Substitutions in a nanobody designed against thioredoxin

The target is thioredoxin: MAIEATPANFDEQLGGPMTLVDFWADWCGPCKIMAPVLEQLEQEFGDRIKFVQFDVEQSETIPQRYKVMSIPSLVLFKDGVAKEKVTGIYPKEKLAHYLNRKLAEEK

The starting nanobody, numbered sequentially along its chain, is: QVQLVESGGGLVQAGDSLRLSCAASGRTDGVFAMGWFRQAPGKERERVASIDLITDSTDYADSVKGRFTISRDNAKRTLYLQMNTLKPEDTAVYYCAARGSSPPAYWGQGTQVTVSS

This is the structural model for those sequences.
């Protein structure tokens, strides 16, 4: 299960080597399309990538900090630093390939 | 871009009904959901009901299921919330909101609903 971040604990959630944050809202149809994809990715990658979700209704500041201009968006953090952003809807296989590539780049 | 104006709030007694209206104006292309949120003093704002404008699917908070009904009139660009069997814990400022892809949704100014016992 993805961790539900709050404005108060958001920075705390970024403490690992690799974290994927889903910026979403629970009444956002496109975000709901991505939800099962992200659940499947967590099952596959959860031992190597920390999965975090952030409901944008909680704060305007945190999405702005990472230049999230559209939801759903995924932001990949390495050692607490935002490295890449993926915006929109993607099939599981494309995102899995992307994550495998990013994990390989760690070396 | 989108303006939302709520009306219909007021002071009522427990057990009463009240109907909220939200008039939408401006550019609504790209909006794919609308809803009602409420915020009681000292509490976080919570979603009460929403409707997906693409599928017409509705969703309700557990605390209002069976008592509140969201509906819309596309010709008037108006969203409604019918609130039946009101309880003191329903006391809050009620906000109309519209969700597009931008992280902040569009919000109305809010309308006060007060339910006395």
């Amino acid at each position: 299960m993805a961790i539900e971040a709050t404005p108060a604990n958001f920075d705390e959630q970024l403490g690992g080597p690799m974290t994927l944050v889903d910026f979403w809202a629970d009444w956002c149809g496109p975000c709901k399309i991505m939800a099962p994809v992200l659940e499947q990715l967590e099952q596959e990658f959860g031992d190597r990538i920390k999965f975090v979700q952030f409901d944008v209704e909680q704060s305007e500041t945190i999405p702005q900090r990472y230049k999230v201009m559209s939801i759903p968006s995924l932001v990949l953090f390495k050692d607490g630093v935002a490295k890449e952003k993926v915006t929109g809807i993607y099939p599981k296989e494309k995102l899995a390939h992307y994550l495998n590539r990013k994990l390989a780049e760690e070396k | 871009q989108v303006q939302l104006v709520e009306s219909g709030g007021g002071l009522v007694q427990a057990g009463d009904s009240l109907r909220l209206s939200c008039a939408a104006s401006g550019r609504t292309d790209g909006v794919f959901a609308m809803g009602w949120f409420r915020q009681a003093p000292g509490k976080e704002r919570e979603r009460v009901a929403s409707i997906d404008l693409i599928t017409d699917s509705t969703d309700y908070a557990d605390s209002v299921k069976g008592r509140f009904t969201i509906s819309r009139d596309n010709a008037k660009r108006t969203l409604y919330l019918q609130m039946n069997t009101l309880k003191p814990e329903d006391t809050a400022v009620y906000y109309c909101a519209a969700r597009g892809s931008s992280p902040p949704a569009y919000w109305g100014q809010g309308t006060q609903v007060t339910v006395s016992s």

All structures and changes in binding described here come from a model's assessment of each variant's interface, and none is measured.

The first candidate, M34L in the binder's CDR1, is predicted to lose affinity for the target. M34 only grazes the target's W27, and with leucine the model finds no reliable pose. So marginal a contact hardly explains the loss, though the branched side chain may fit the nanobody's own core less well. The starting design remains the incumbent.

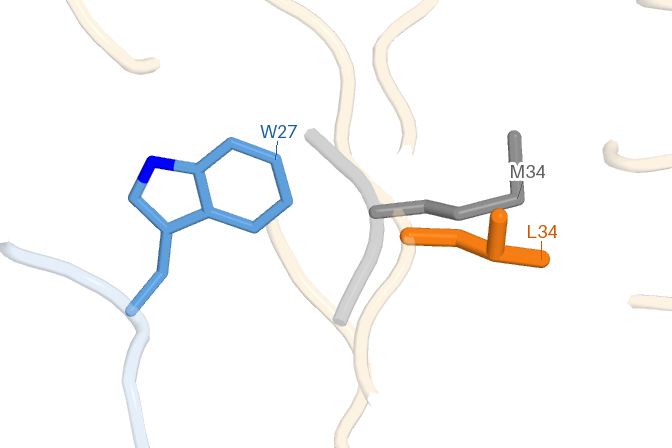
M34L beside the target's W27, with the old side chain in gray, the new one in orange and target residues in blue. Each close-up shows one of several predicted models, with close polar atoms joined by dashes; a bond that most other predictions lack is treated as absent in the text.

As a variant of the incumbent, S101I in CDR3 is predicted to be a far weaker binder. S101 forms a backbone-to-backbone hydrogen bond with the target's I71, whereas the isoleucine variant cannot be placed with confidence. The bond does not involve the side chain, so a bulky, branched residue may disturb the close approach it requires.

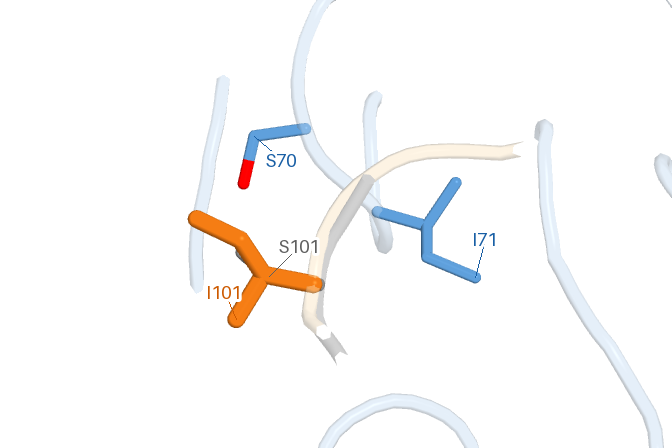
S101I, laid onto the incumbent's pose, with the target's S70 and I71.

With A98L in CDR3, the binder is expected to hold the target more loosely. Alanine and leucine both make only glancing contact with the target's W27. The added bulk brings no new packing, and the contacts leave the decline unexplained.

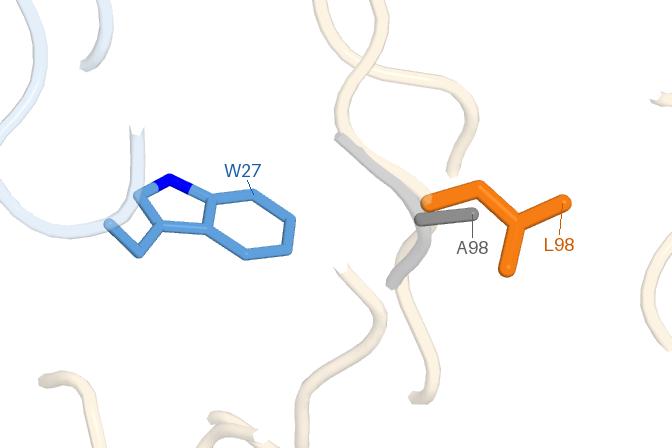
A98L with the target's W27.

The A97W variant, also in CDR3, is predicted to lose much of its affinity. A97 packs against the target's W27, but the tryptophan variant has no dependable pose. A methyl group already reaches the target's ring, so there is probably little room for a second indole.

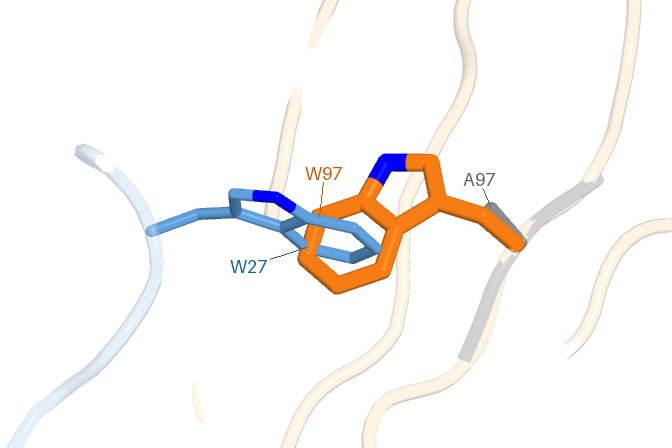
A97W, overlaid on the incumbent's pose, with the target's W27.

A97L is likewise modelled as a much weaker binder than the incumbent. The alanine's contact with the target's W27 again gives way to an uncertain pose. Leucine is nonpolar and smaller than tryptophan, which suggests that even moderate growth here is too much.

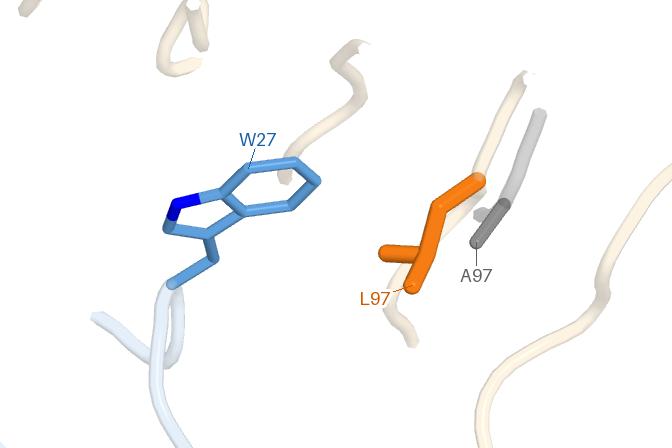
A97L with the target's W27.

Once F32D is introduced into CDR1, the binder is predicted to bind more loosely. F32 rests against the target's C28 and P30, and with aspartate the complex is no longer confidently placed. A charged carboxylate may be a poor neighbour for this largely nonpolar patch.

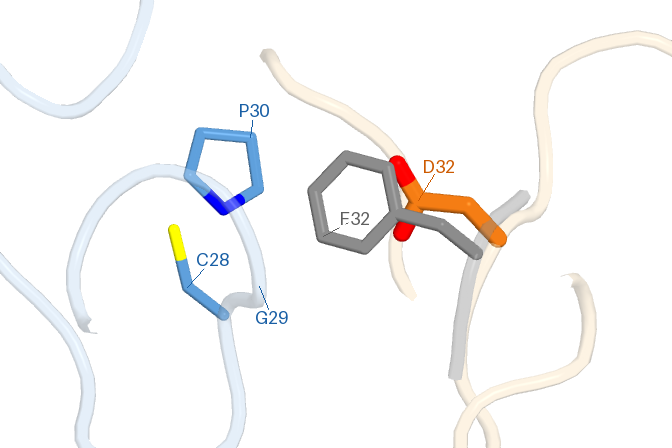
F32D with the target's C28, G29 and P30.

The G35H variant, in CDR1, is expected to lose affinity sharply. G35 lies at the very edge of contact with the target's W27, and histidine leaves no convincing pose. Because glycine has no side chain, its contribution may be the space it leaves for the target's ring.

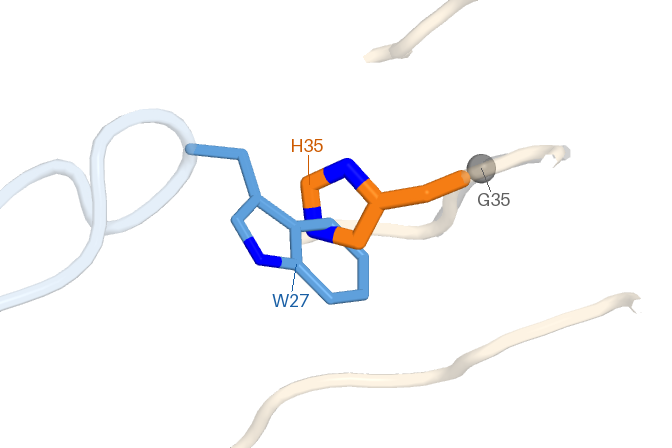
G35H, laid onto the incumbent's pose, with the target's W27.

Relative to the incumbent, G35L is predicted to be a far weaker binder. The glycine's faint contact with the target's W27 is replaced by no well-defined arrangement. Leucine would ordinarily suit an indole neighbour, so the difficulty appears to be volume rather than polarity.

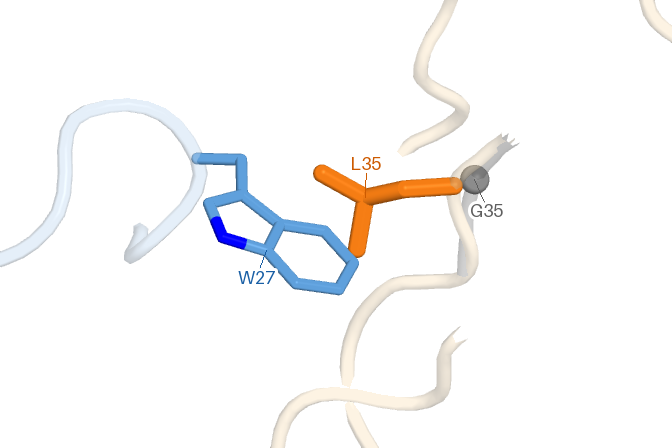
G35L, superimposed on the incumbent's pose, with the target's W27.

With G35Q in place, computed binding is much looser. Glutamine is flexible and can form hydrogen bonds, yet it too yields no trustworthy pose where glycine sat beside the target's W27. This supports the inference that the space must stay open.

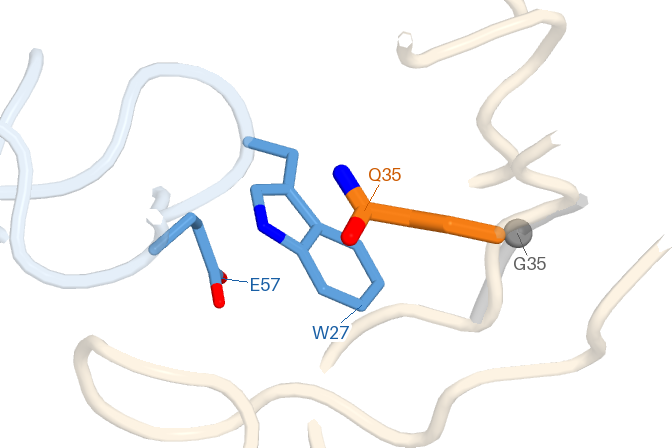
G35Q, laid onto the incumbent's pose, with the target's W27 and E57.

The P104L variant, in CDR3, is predicted to gain affinity. Leucine packs against E60 on a target helix, as proline did, and the binder's R99 picks up a contact with the target's A25. Leucine may cover the nonpolar stem of the glutamate better, or removing proline's backbone constraint may let the loop settle. P104L is carried forward in the new incumbent.

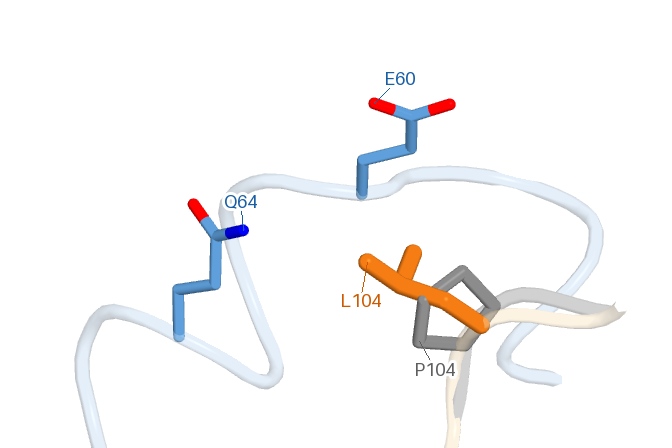
P104L with the target's E60 and Q64.

As a variant of this incumbent, R99A in CDR3 is expected to be a far weaker binder. R99 packs against the target's A25, W27, C28 and I71 and forms a salt bridge with its E57. Alanine offers neither the reach nor the charge, and the model cannot settle on a pose.

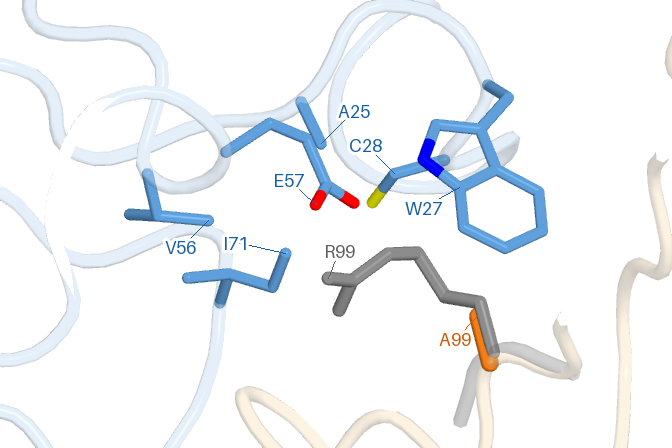
R99A, laid onto the incumbent's pose, with the target's A25, W27, C28, V56, E57 and I71.

Once G35W is introduced into CDR1, predicted binding is far looser. The glycine that skirts the target's W27 becomes the largest residue available, and no reliable complex emerges. Crowding is again the likeliest reading, as with histidine, leucine and glutamine.

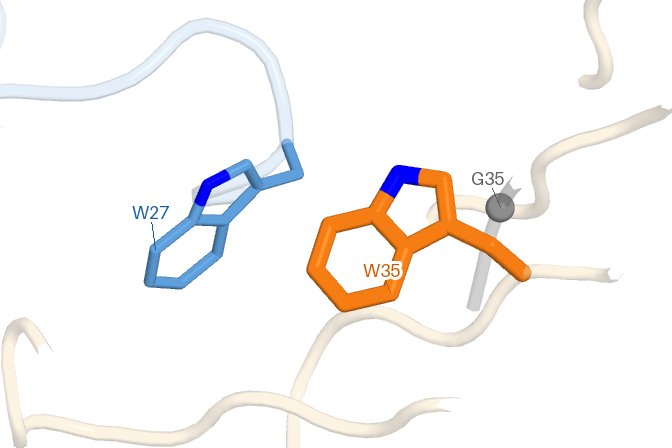
G35W with the target's W27.

The R99S variant is predicted to suffer a large loss of affinity. Serine is polar, but too short to reproduce the arginine's packing around the target's W27 or its pairing with E57. The resulting pose is uncertain, which suggests that a hydroxyl cannot stand in for those interactions.

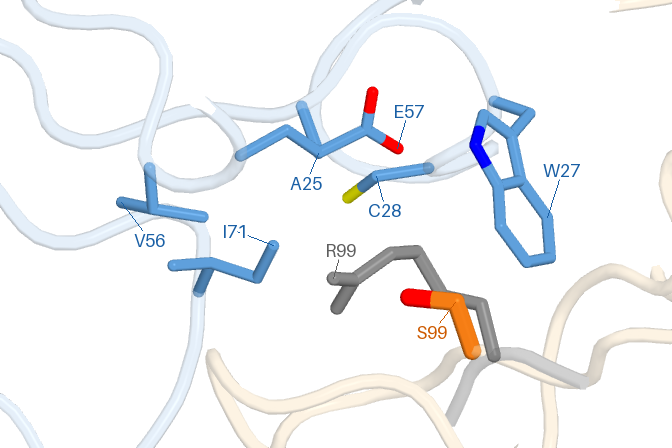
R99S with the target's A25, W27, C28, V56, E57 and I71.

R99N is also computed to be a much weaker binder than the incumbent. Asparagine offers a neutral amide in place of the salt bridge to the target's E57, and gives no confident placement. All three replacements remove length and charge together, so the two contributions cannot be separated.

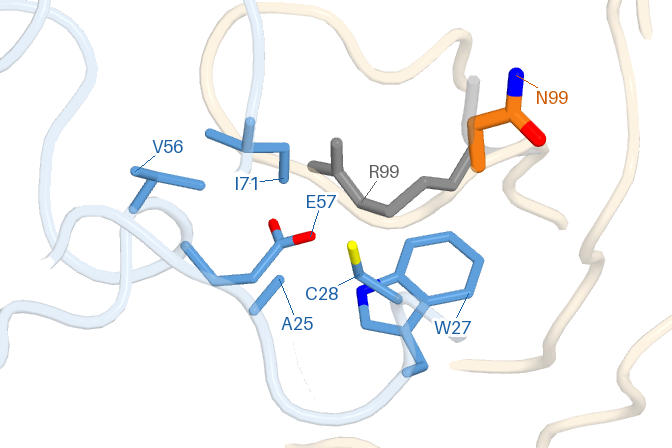
R99N, overlaid on the incumbent's pose, with the target's A25, W27, C28, V56, E57 and I71.

With A97D in CDR3, the binder is expected to bind far more loosely. Aspartate puts a charge where alanine's methyl group meets the target's W27, and the pose becomes unreliable. Burying that charge is probably costly, although greater size is what it shares with tryptophan and leucine.

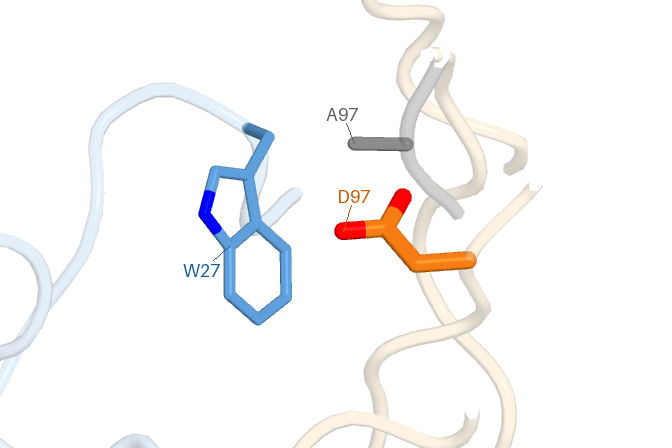
A97D with the target's W27.

The L104V variant is predicted to keep roughly the affinity of the incumbent. Valine still packs against the target's E60, while the binder's R99 loses its contact with the target's A25. That contact therefore seems dispensable, and either aliphatic residue appears to serve. Leucine is retained.

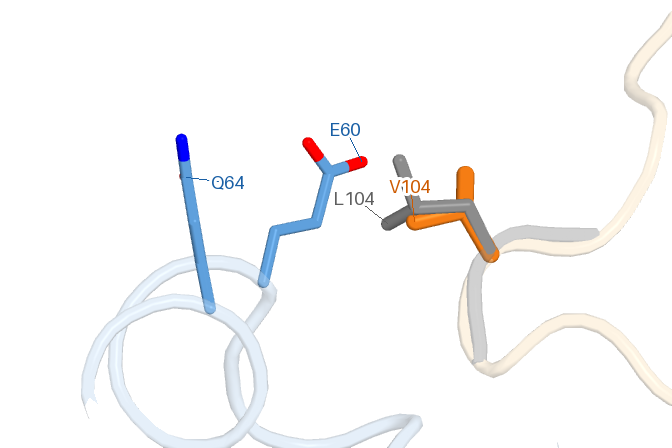
L104V with the target's E60 and Q64.

As a variant of the incumbent, F32M in CDR1 is predicted to be a stronger binder. Phenylalanine packs against the target's C28 and P30, whereas methionine makes no steady contact with the target, and the binder's R99 loses its contact with the target's A25. These changes do not explain the gain. Taken with F32D, the result suggests that the aromatic ring is unnecessary and that a flexible, nonpolar residue suits the site better than a charged one. F32M joins P104L in the incumbent.

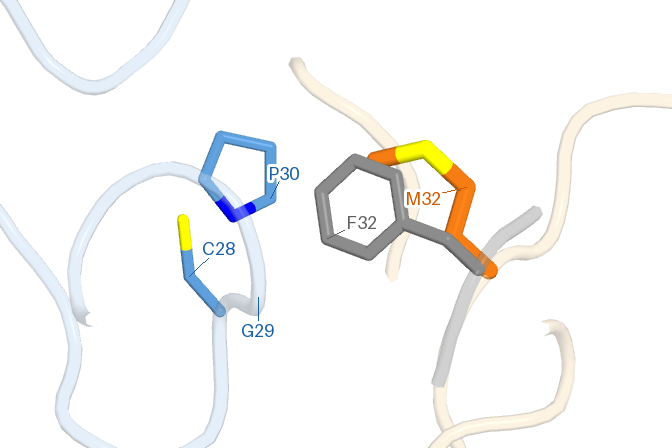
F32M with the target's C28, G29 and P30.

With D59S in CDR2, the binder is expected to bind about as before. Aspartate and serine each only brush the target's K32, so the opposite charges apparently contribute little at this margin of the interface. The substitution is not carried forward.

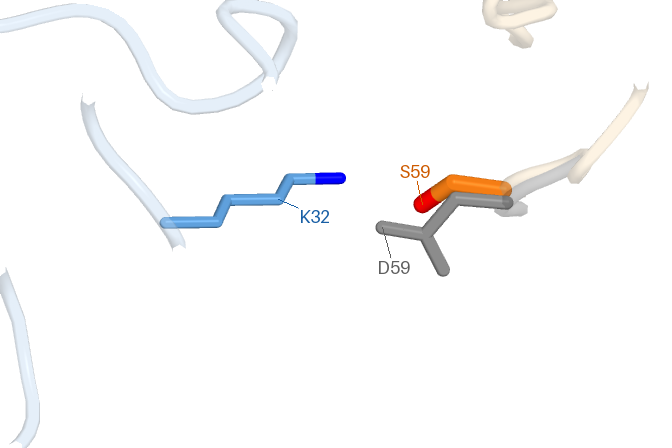
D59S with the target's K32.

The best design overall carries F32M and P104L. It is predicted to bind far better than the starting nanobody, although its modelled interface is only moderately confident.

Its sequence is: QVQLVESGGGLVQAGDSLRLSCAASGRTDGVMAMGWFRQAPGKERERVASIDLITDSTDYADSVKGRFTISRDNAKRTLYLQMNTLKPEDTAVYYCAARGSSPLAYWGQGTQVTVSS

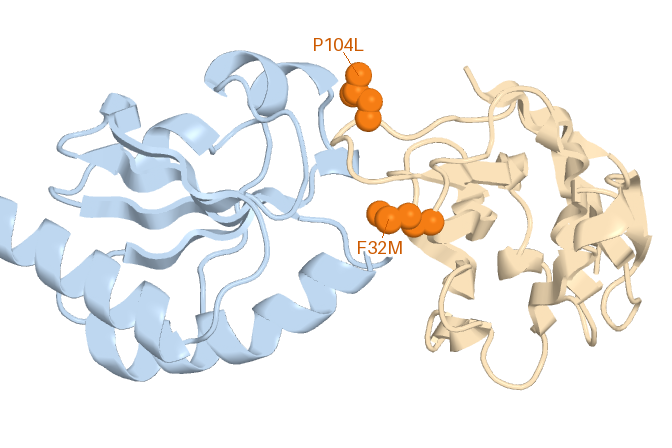
The final complex, with the target in pale blue, the binder in pale orange and the side chains that differ from the start as orange spheres.

The predictions favor a binder that encloses the target's W27. The binder's A33, F37, R47, A97, R99 and A105 all pack against this residue, and two of them add salt bridges, R47 to the target's D26 and R99 to its E57. Position 99 appears to need a long, positively charged side chain, while positions 35 and 97 favor the small glycine and alanine. Further along CDR3, S101 pairs through its backbone with the target's I71, and P103 packs against the target's V56, P63, V68, M69 and I71. The roles of A33, F37, R47, P103 and A105 rest on modelled contacts alone, since none is varied.

Predicted affinity benefits from leucine at binder position 104, against the target's E60, with valine about as good, and from methionine at position 32. Position 59 accepts aspartate or serine. The predictions argue against larger residues at 35 and 97, short neutral residues at 99 and isoleucine at 101, and less strongly against aspartate at 32 and leucine at 34 or 98.